# Shaping a minibinder against DnaA

A protein surface that mixes nonpolar and charged side chains poses a chemical dilemma. Covering the nonpolar groups is favorable, but stripping water from the charges beside them is costly unless they gain new partners. We study this problem on a largely helical site of DnaA, the initiator of bacterial chromosome replication, using a helical minibinder of 88 residues.

Target sequence: MNLKENKDKKPMEIILEEISKVTGVSKDLILSRSRKQDVADARMLFCYMARKEGYLQREIGDFVGLVHSRVSAAYYDVRLRKEKFRPLIGRLPGCGTGGV

Starting binder sequence: MSETERLLERLKRKIERYAKSGMSERRAKILLMMLVGYMVEQGVSPRAILDFLESLAREHGESSKIKKLISFARERMEEEAAAAAAAQ

Every structure and binding effect described here is computed, and none is measured. Each variant is compared with the parent sequence, meaning the best design so far, and substitutions always refer to the binder. The starting design has no reliably predicted placement on the target.

## R26F, I30F and M34Q

The variant with R26F, I30F and M34Q is inferior by the score, so the parent sequence stays. The substitutions put two aromatic rings and a polar amide on binder helix 2. Neither design docks with confidence, leaving no dependable contacts to explain the difference.

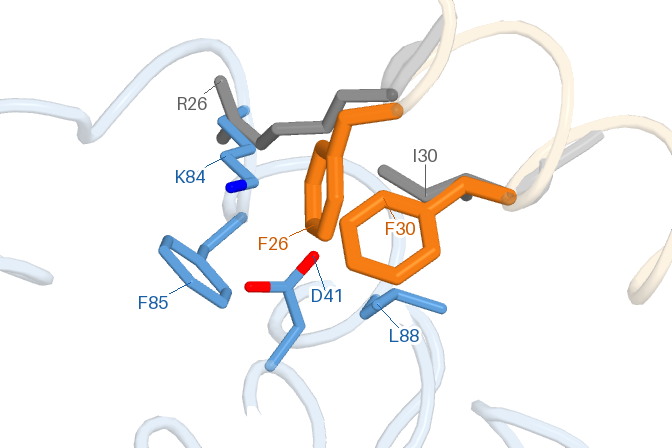
R26F and I30F near target D41, K84, F85 and L88, with the old binder overlaid on the new pose; old side chains are gray, new ones orange and target residues blue. In every panel, a dashed line is a polar contact in that particular model; a bond that most other predictions lack is treated as absent in the text.

## A19G and E78K

Pairing A19G with E78K gives an inferior score, and neither is kept. Glycine tends to loosen a helix, here binder helix 1, while the lysine reverses a charge on helix 4. Either could matter, but the binder's placement remains too uncertain to say.

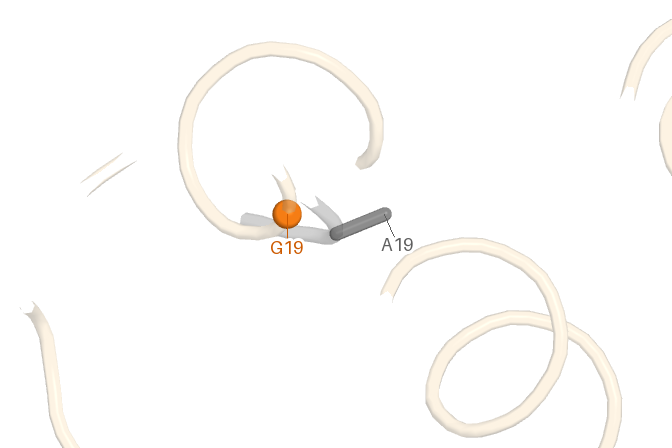
A19G, with no target residue near enough to draw.

## R13S

R13S is inferior by the score and is discarded. It replaces a long, positive side chain on binder helix 1 with a short one that favors helices less. With no trustworthy pose before or after, the cause is unresolved.

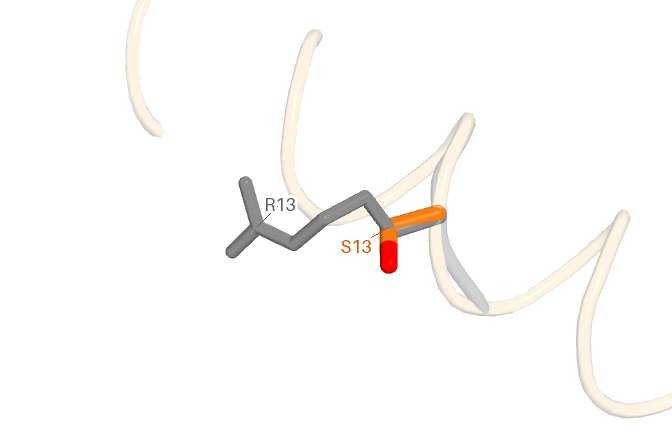
R13S, with the old binder overlaid on the new pose and no target residue close by.

## A83E

A83E is superior by the score and becomes the parent sequence. The binder now has an interpretable pose, in which the new glutamate on helix 4 just grazes target R79. A negative charge near that arginine may help orient the binder, although so light a contact is an incomplete explanation.

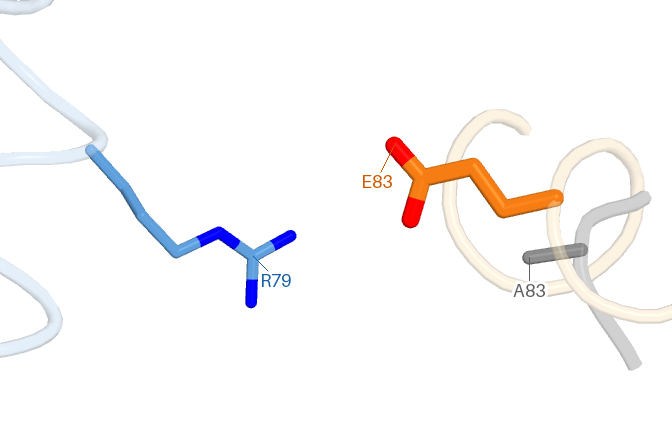
A83E beside target R79, with the old binder overlaid on the new pose.

## M34A

With M34A, the variant is far inferior by the score, and the methionine stays. In the parent sequence, this helix 2 residue lies against target A73 and Y76. Shortening it to a methyl group leaves the complex without a reliable pose. We can infer that its long, flexible, nonpolar side chain fills space that alanine cannot reach.

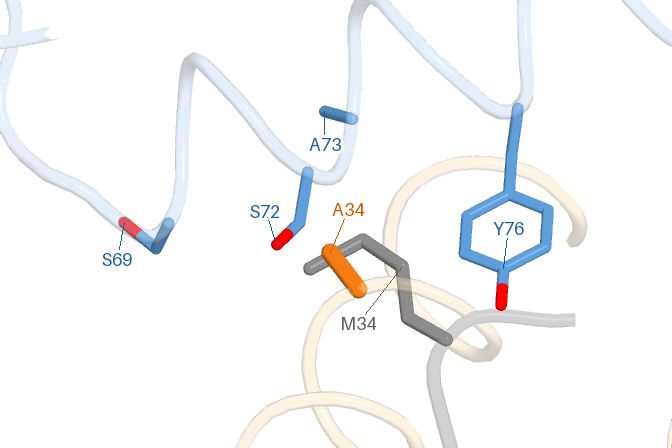
M34A among target S69, S72, A73 and Y76.

## E80R

E80R scores as far inferior and is rejected. Binder E80, on helix 4, forms a salt bridge with target R79, whereas the arginine variant no longer docks convincingly. The likely reason is that reversing the charge turns an attraction into a repulsion.

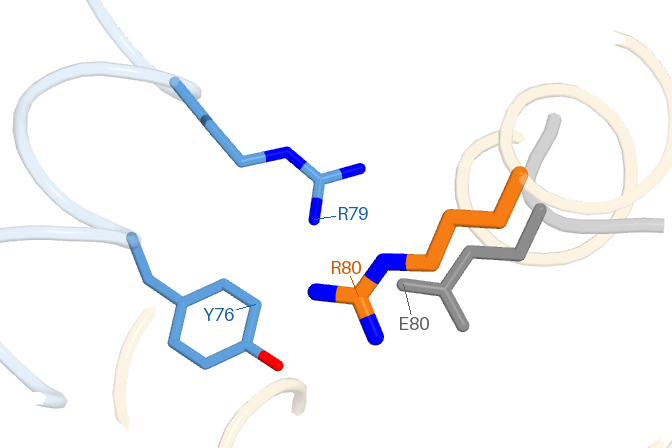
E80R near target Y76 and R79, with the variant overlaid on the earlier design's pose.

## M34A and F72W

The combination of M34A and F72W is far inferior by the score, leaving the parent sequence unchanged. There, binder M34 covers target A73 and Y76, and binder F72, on helix 4, rests on target L80. The variant has no dependable pose. Since M34A alone is already very damaging, we learn only that the larger ring at 72 does not rescue it.

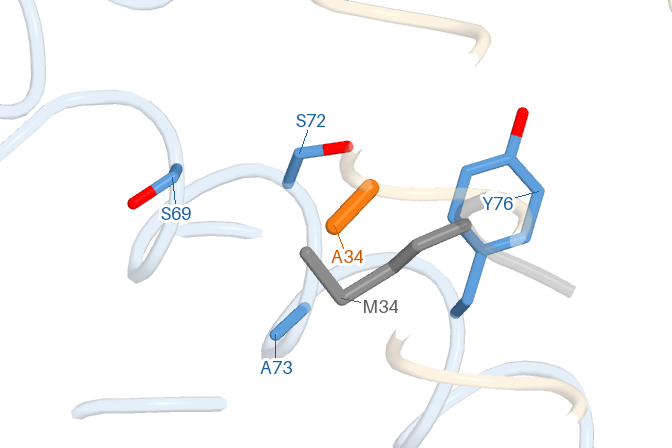
M34A near target S69, S72, A73 and Y76.

## R76F

R76F is far superior by the score and is carried forward. The arginine at this position on binder helix 4 makes no lasting contact with the target, but phenylalanine packs against target Y76 and R79. An aromatic ring suits both neighbors, since it can meet the tyrosine ring and lie along the arginine side chain. Removing a positive charge near target R79 may contribute too.

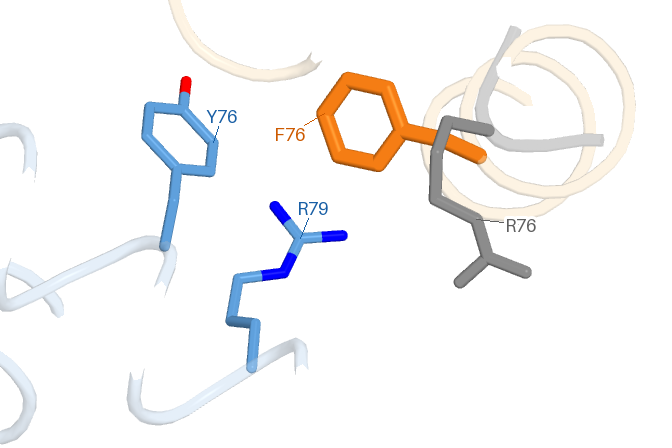
R76F beside target Y76 and R79.

## R47Q

R47Q is about equal to the parent sequence by the score and is not adopted. Neither side chain at this position on binder helix 3 contacts the target consistently, which plausibly explains why losing the charge matters so little.

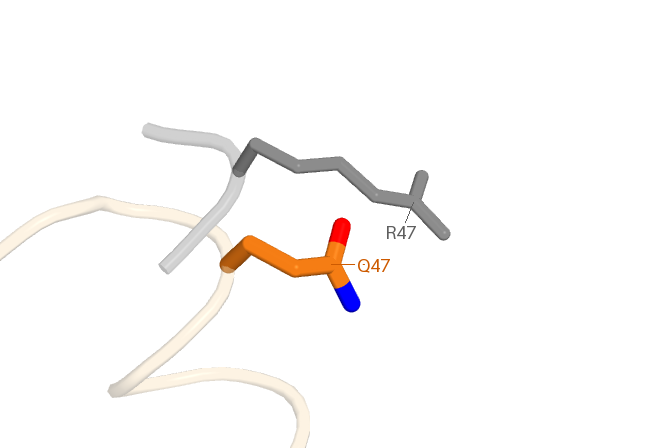
R47Q, with no target residue within drawing range.

## M34Q and G37Q

Together, M34Q and G37Q are inferior by the score, and both are dropped. On helix 2, binder M34 packs against target S72, A73 and Y76. Glutamine keeps the Y76 contact and hydrogen-bonds to S72, but loses A73. Binder G37 only brushes target Y76, while Q37 packs against it.

New contacts therefore need not improve a design. The amides may cost more to remove from water than they repay, though we cannot separate their effects.

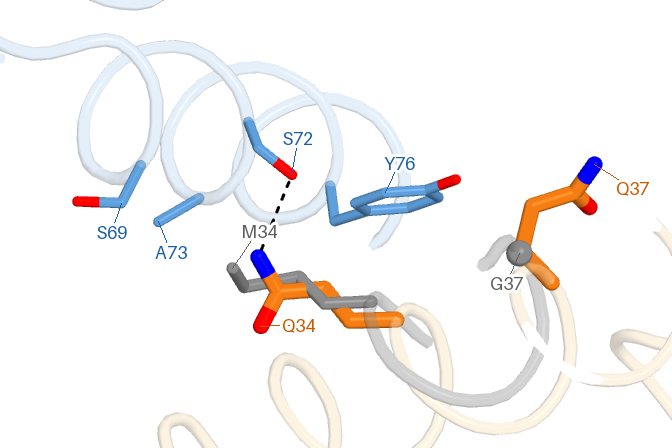
M34Q and G37Q facing target S69, S72, A73 and Y76.

## K29L and Q88E

The score places K29L with Q88E as inferior, so the parent sequence stands. Binder K29, on helix 2, packs against target L80 (lysine has a substantial hydrocarbon stem), and leucine does the same. Position 88, at the binder's tail, has no steady contact in either form. The pair makes the binder more negative, but the contacts do not explain the decline.

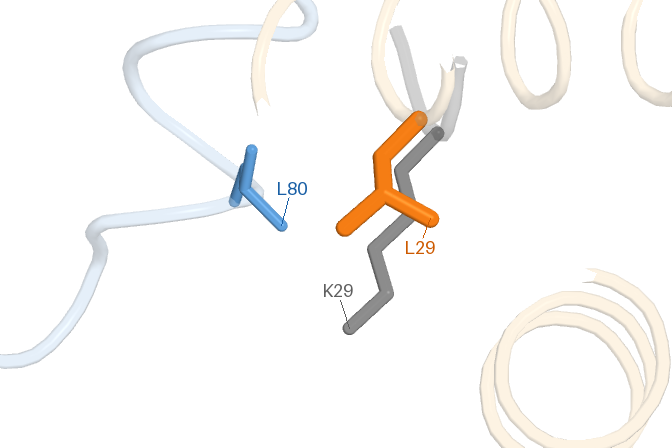
K29L next to target L80.

## I30V and A81V

The variant carrying I30V and A81V is superior by the score and becomes the parent sequence. On helix 2, binder I30 touches target A73 and D77. The smaller valine keeps both and adds target Y76, while binder M33 loses its contact with target L80. Position 81, on binder helix 4, makes no steady contact before or after. Valine at 30 may let the helix settle differently, but neither substitution is tested alone.

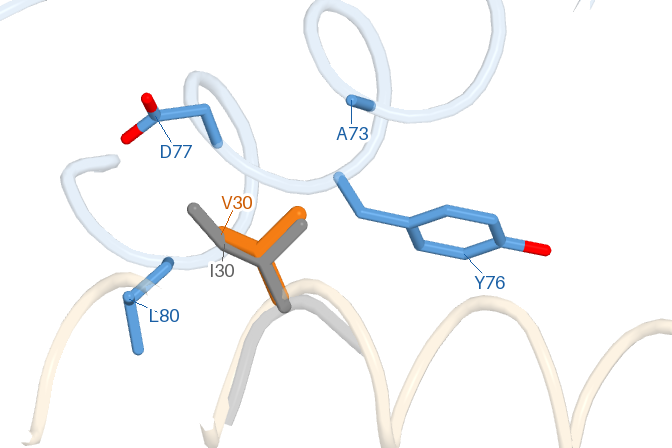
I30V amid target A73, Y76, D77 and L80.

## F76W

F76W proves far inferior by the score and is set aside. In the current parent sequence, binder F76 packs against target Y76. Tryptophan touches both Y76 and R79 of the target, and binder M33 regains target L80. These added contacts do not account for the outcome. One possibility is that the bulkier double ring fits only with strain.

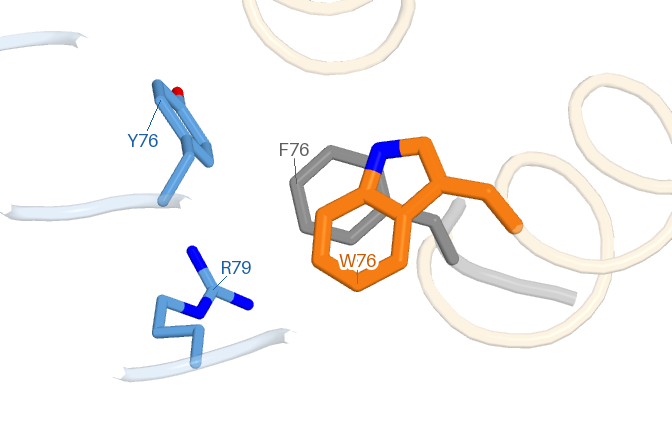
F76W alongside target Y76 and R79.

## R26Y and E80D

Making R26Y and E80D together gives a far inferior score, and the parent sequence is retained. Binder R26, on helix 2, forms a salt bridge with target D77 and packs against target R81 despite their like charges. Binder E80 pairs with target R79. In the variant, the pose becomes uncertain. Tyrosine lacks the charge for the first bridge, and aspartate may be too short for the second, so either or both could be responsible.

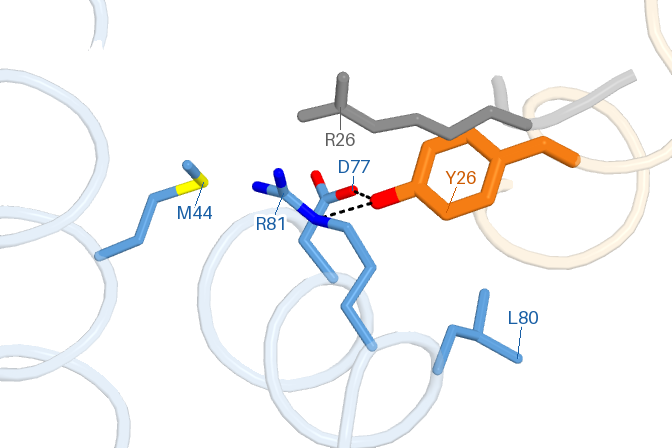
R26Y near target M44, D77, L80 and R81.

## L35A, P46E and M77A

L35A, P46E and M77A are jointly superior by the score, and all three enter the parent sequence. They sit on binder helices 2, 3 and 4, respectively, and none contacts the target steadily before or after. Elsewhere, binder M33 recovers target L80, and binder V30 loses target Y76. The benefit is probably indirect, perhaps through repacking of the binder's helices, and cannot be assigned to one substitution.

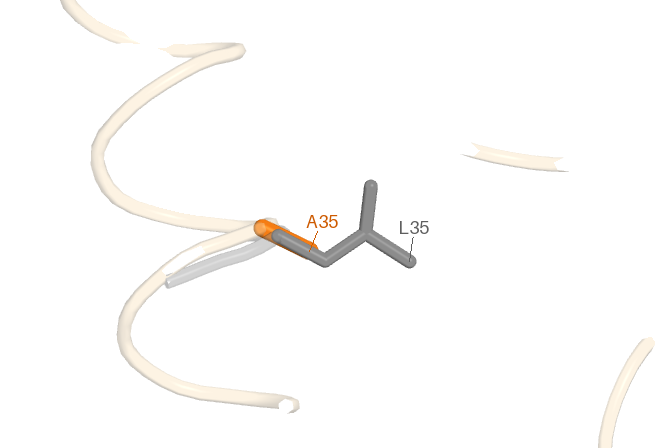
L35A, with no target residue close enough to show.

## R26V, V30E and M33V

By the score, the variant with R26V, V30E and M33V is far inferior, and it is not kept. All three lie on the contact face of helix 2. In the parent sequence, R26 pairs with target D77 and leans on target R81, V30 touches target A73 and D77, and M33 covers target Y76 and L80.

The variant has no credible pose. It removes a positive partner of target D77, puts a negative charge beside that aspartate and shortens a nonpolar side chain. Any of these could contribute.

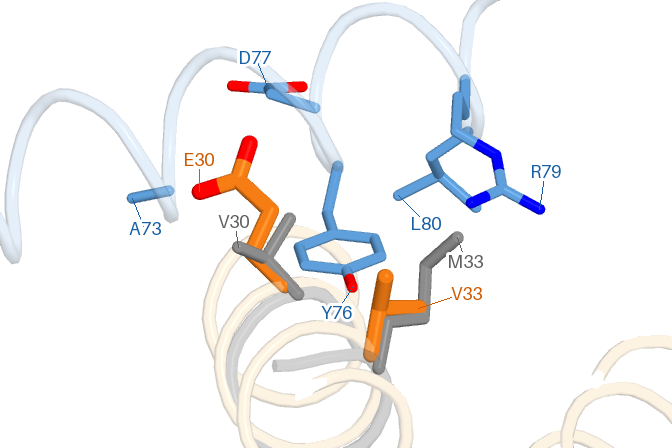
V30E and M33V near target A73, Y76, D77, R79 and L80, with the variant overlaid on the earlier design's pose.

## F76Y

F76Y is inferior by the score, so phenylalanine remains. Both rings pack against target Y76 and R79, and the binder's new hydroxyl adds a hydrogen bond to R79. The contacts alone do not explain the loss. The hydroxyl may give up more favorable interactions with water or constrain the ring, which would fit a preference here for a compact, nonpolar aromatic over tyrosine, tryptophan or arginine.

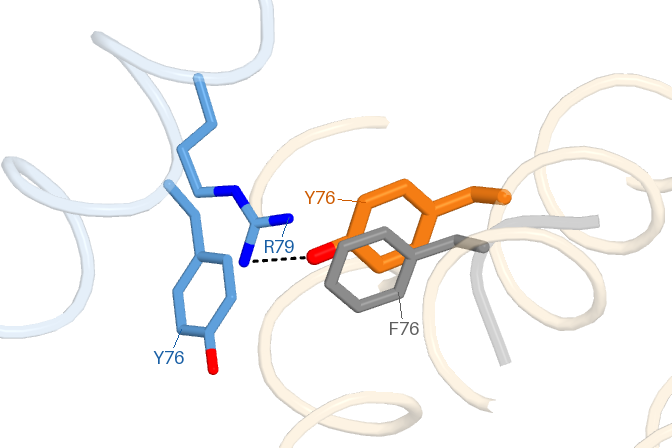
F76Y beside target Y76 and R79.

## The resulting design

The best design overall carries I30V, L35A, P46E, R76F, M77A, A81V and A83E. It is far superior to the starting design by the score, and its interface is predicted with confidence.

Final binder sequence: MSETERLLERLKRKIERYAKSGMSERRAKVLLMMAVGYMVEQGVSERAILDFLESLAREHGESSKIKKLISFAREFAEEEVAEAAAAQ

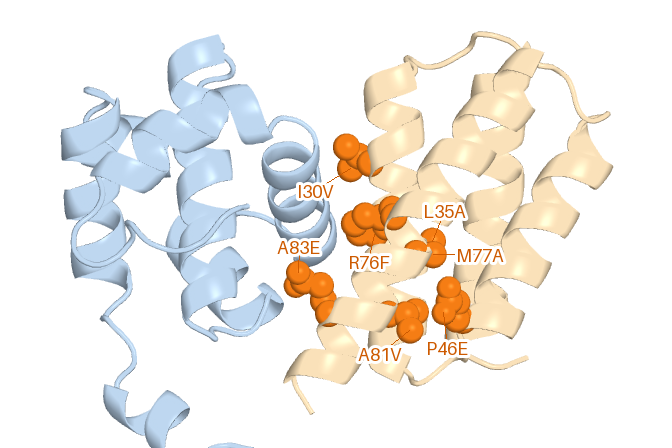
The whole final complex, with the target pale blue, the binder pale orange and side chains that differ from the start as orange spheres.

## What this target wants from a binder

The predictions favor a nonpolar patch, built from binder helices 2 and 4, that covers target A73, Y76 and L80. The clearest preferences are for a long, nonpolar methionine at binder position 34, against target S72, A73 and Y76, and phenylalanine at binder position 76, against target Y76 and R79. Binder V30, M33, F72 and the stem of K29 complete the patch, although their individual contributions are not isolated.

Around this patch, the predictions favor complementary charges. Glutamate at binder position 80, facing target R79, has the most direct support. Binder R26 pairs with target D77 but is only ever changed alongside other residues, and binder E41 pairs with target R51 but is never varied. Glutamate at binder position 83 helps when introduced, though it is not among the final contacts.

The computed outcomes argue against shortening binder M34, placing a positive charge opposite target R79, or enlarging binder F76 to tryptophan or tyrosine. They also counsel caution with polar groups inside the patch, since both variants that gain a hydrogen bond there score as inferior. On this site, a close nonpolar fit bordered by matched charges is predicted to serve better than simply adding contacts.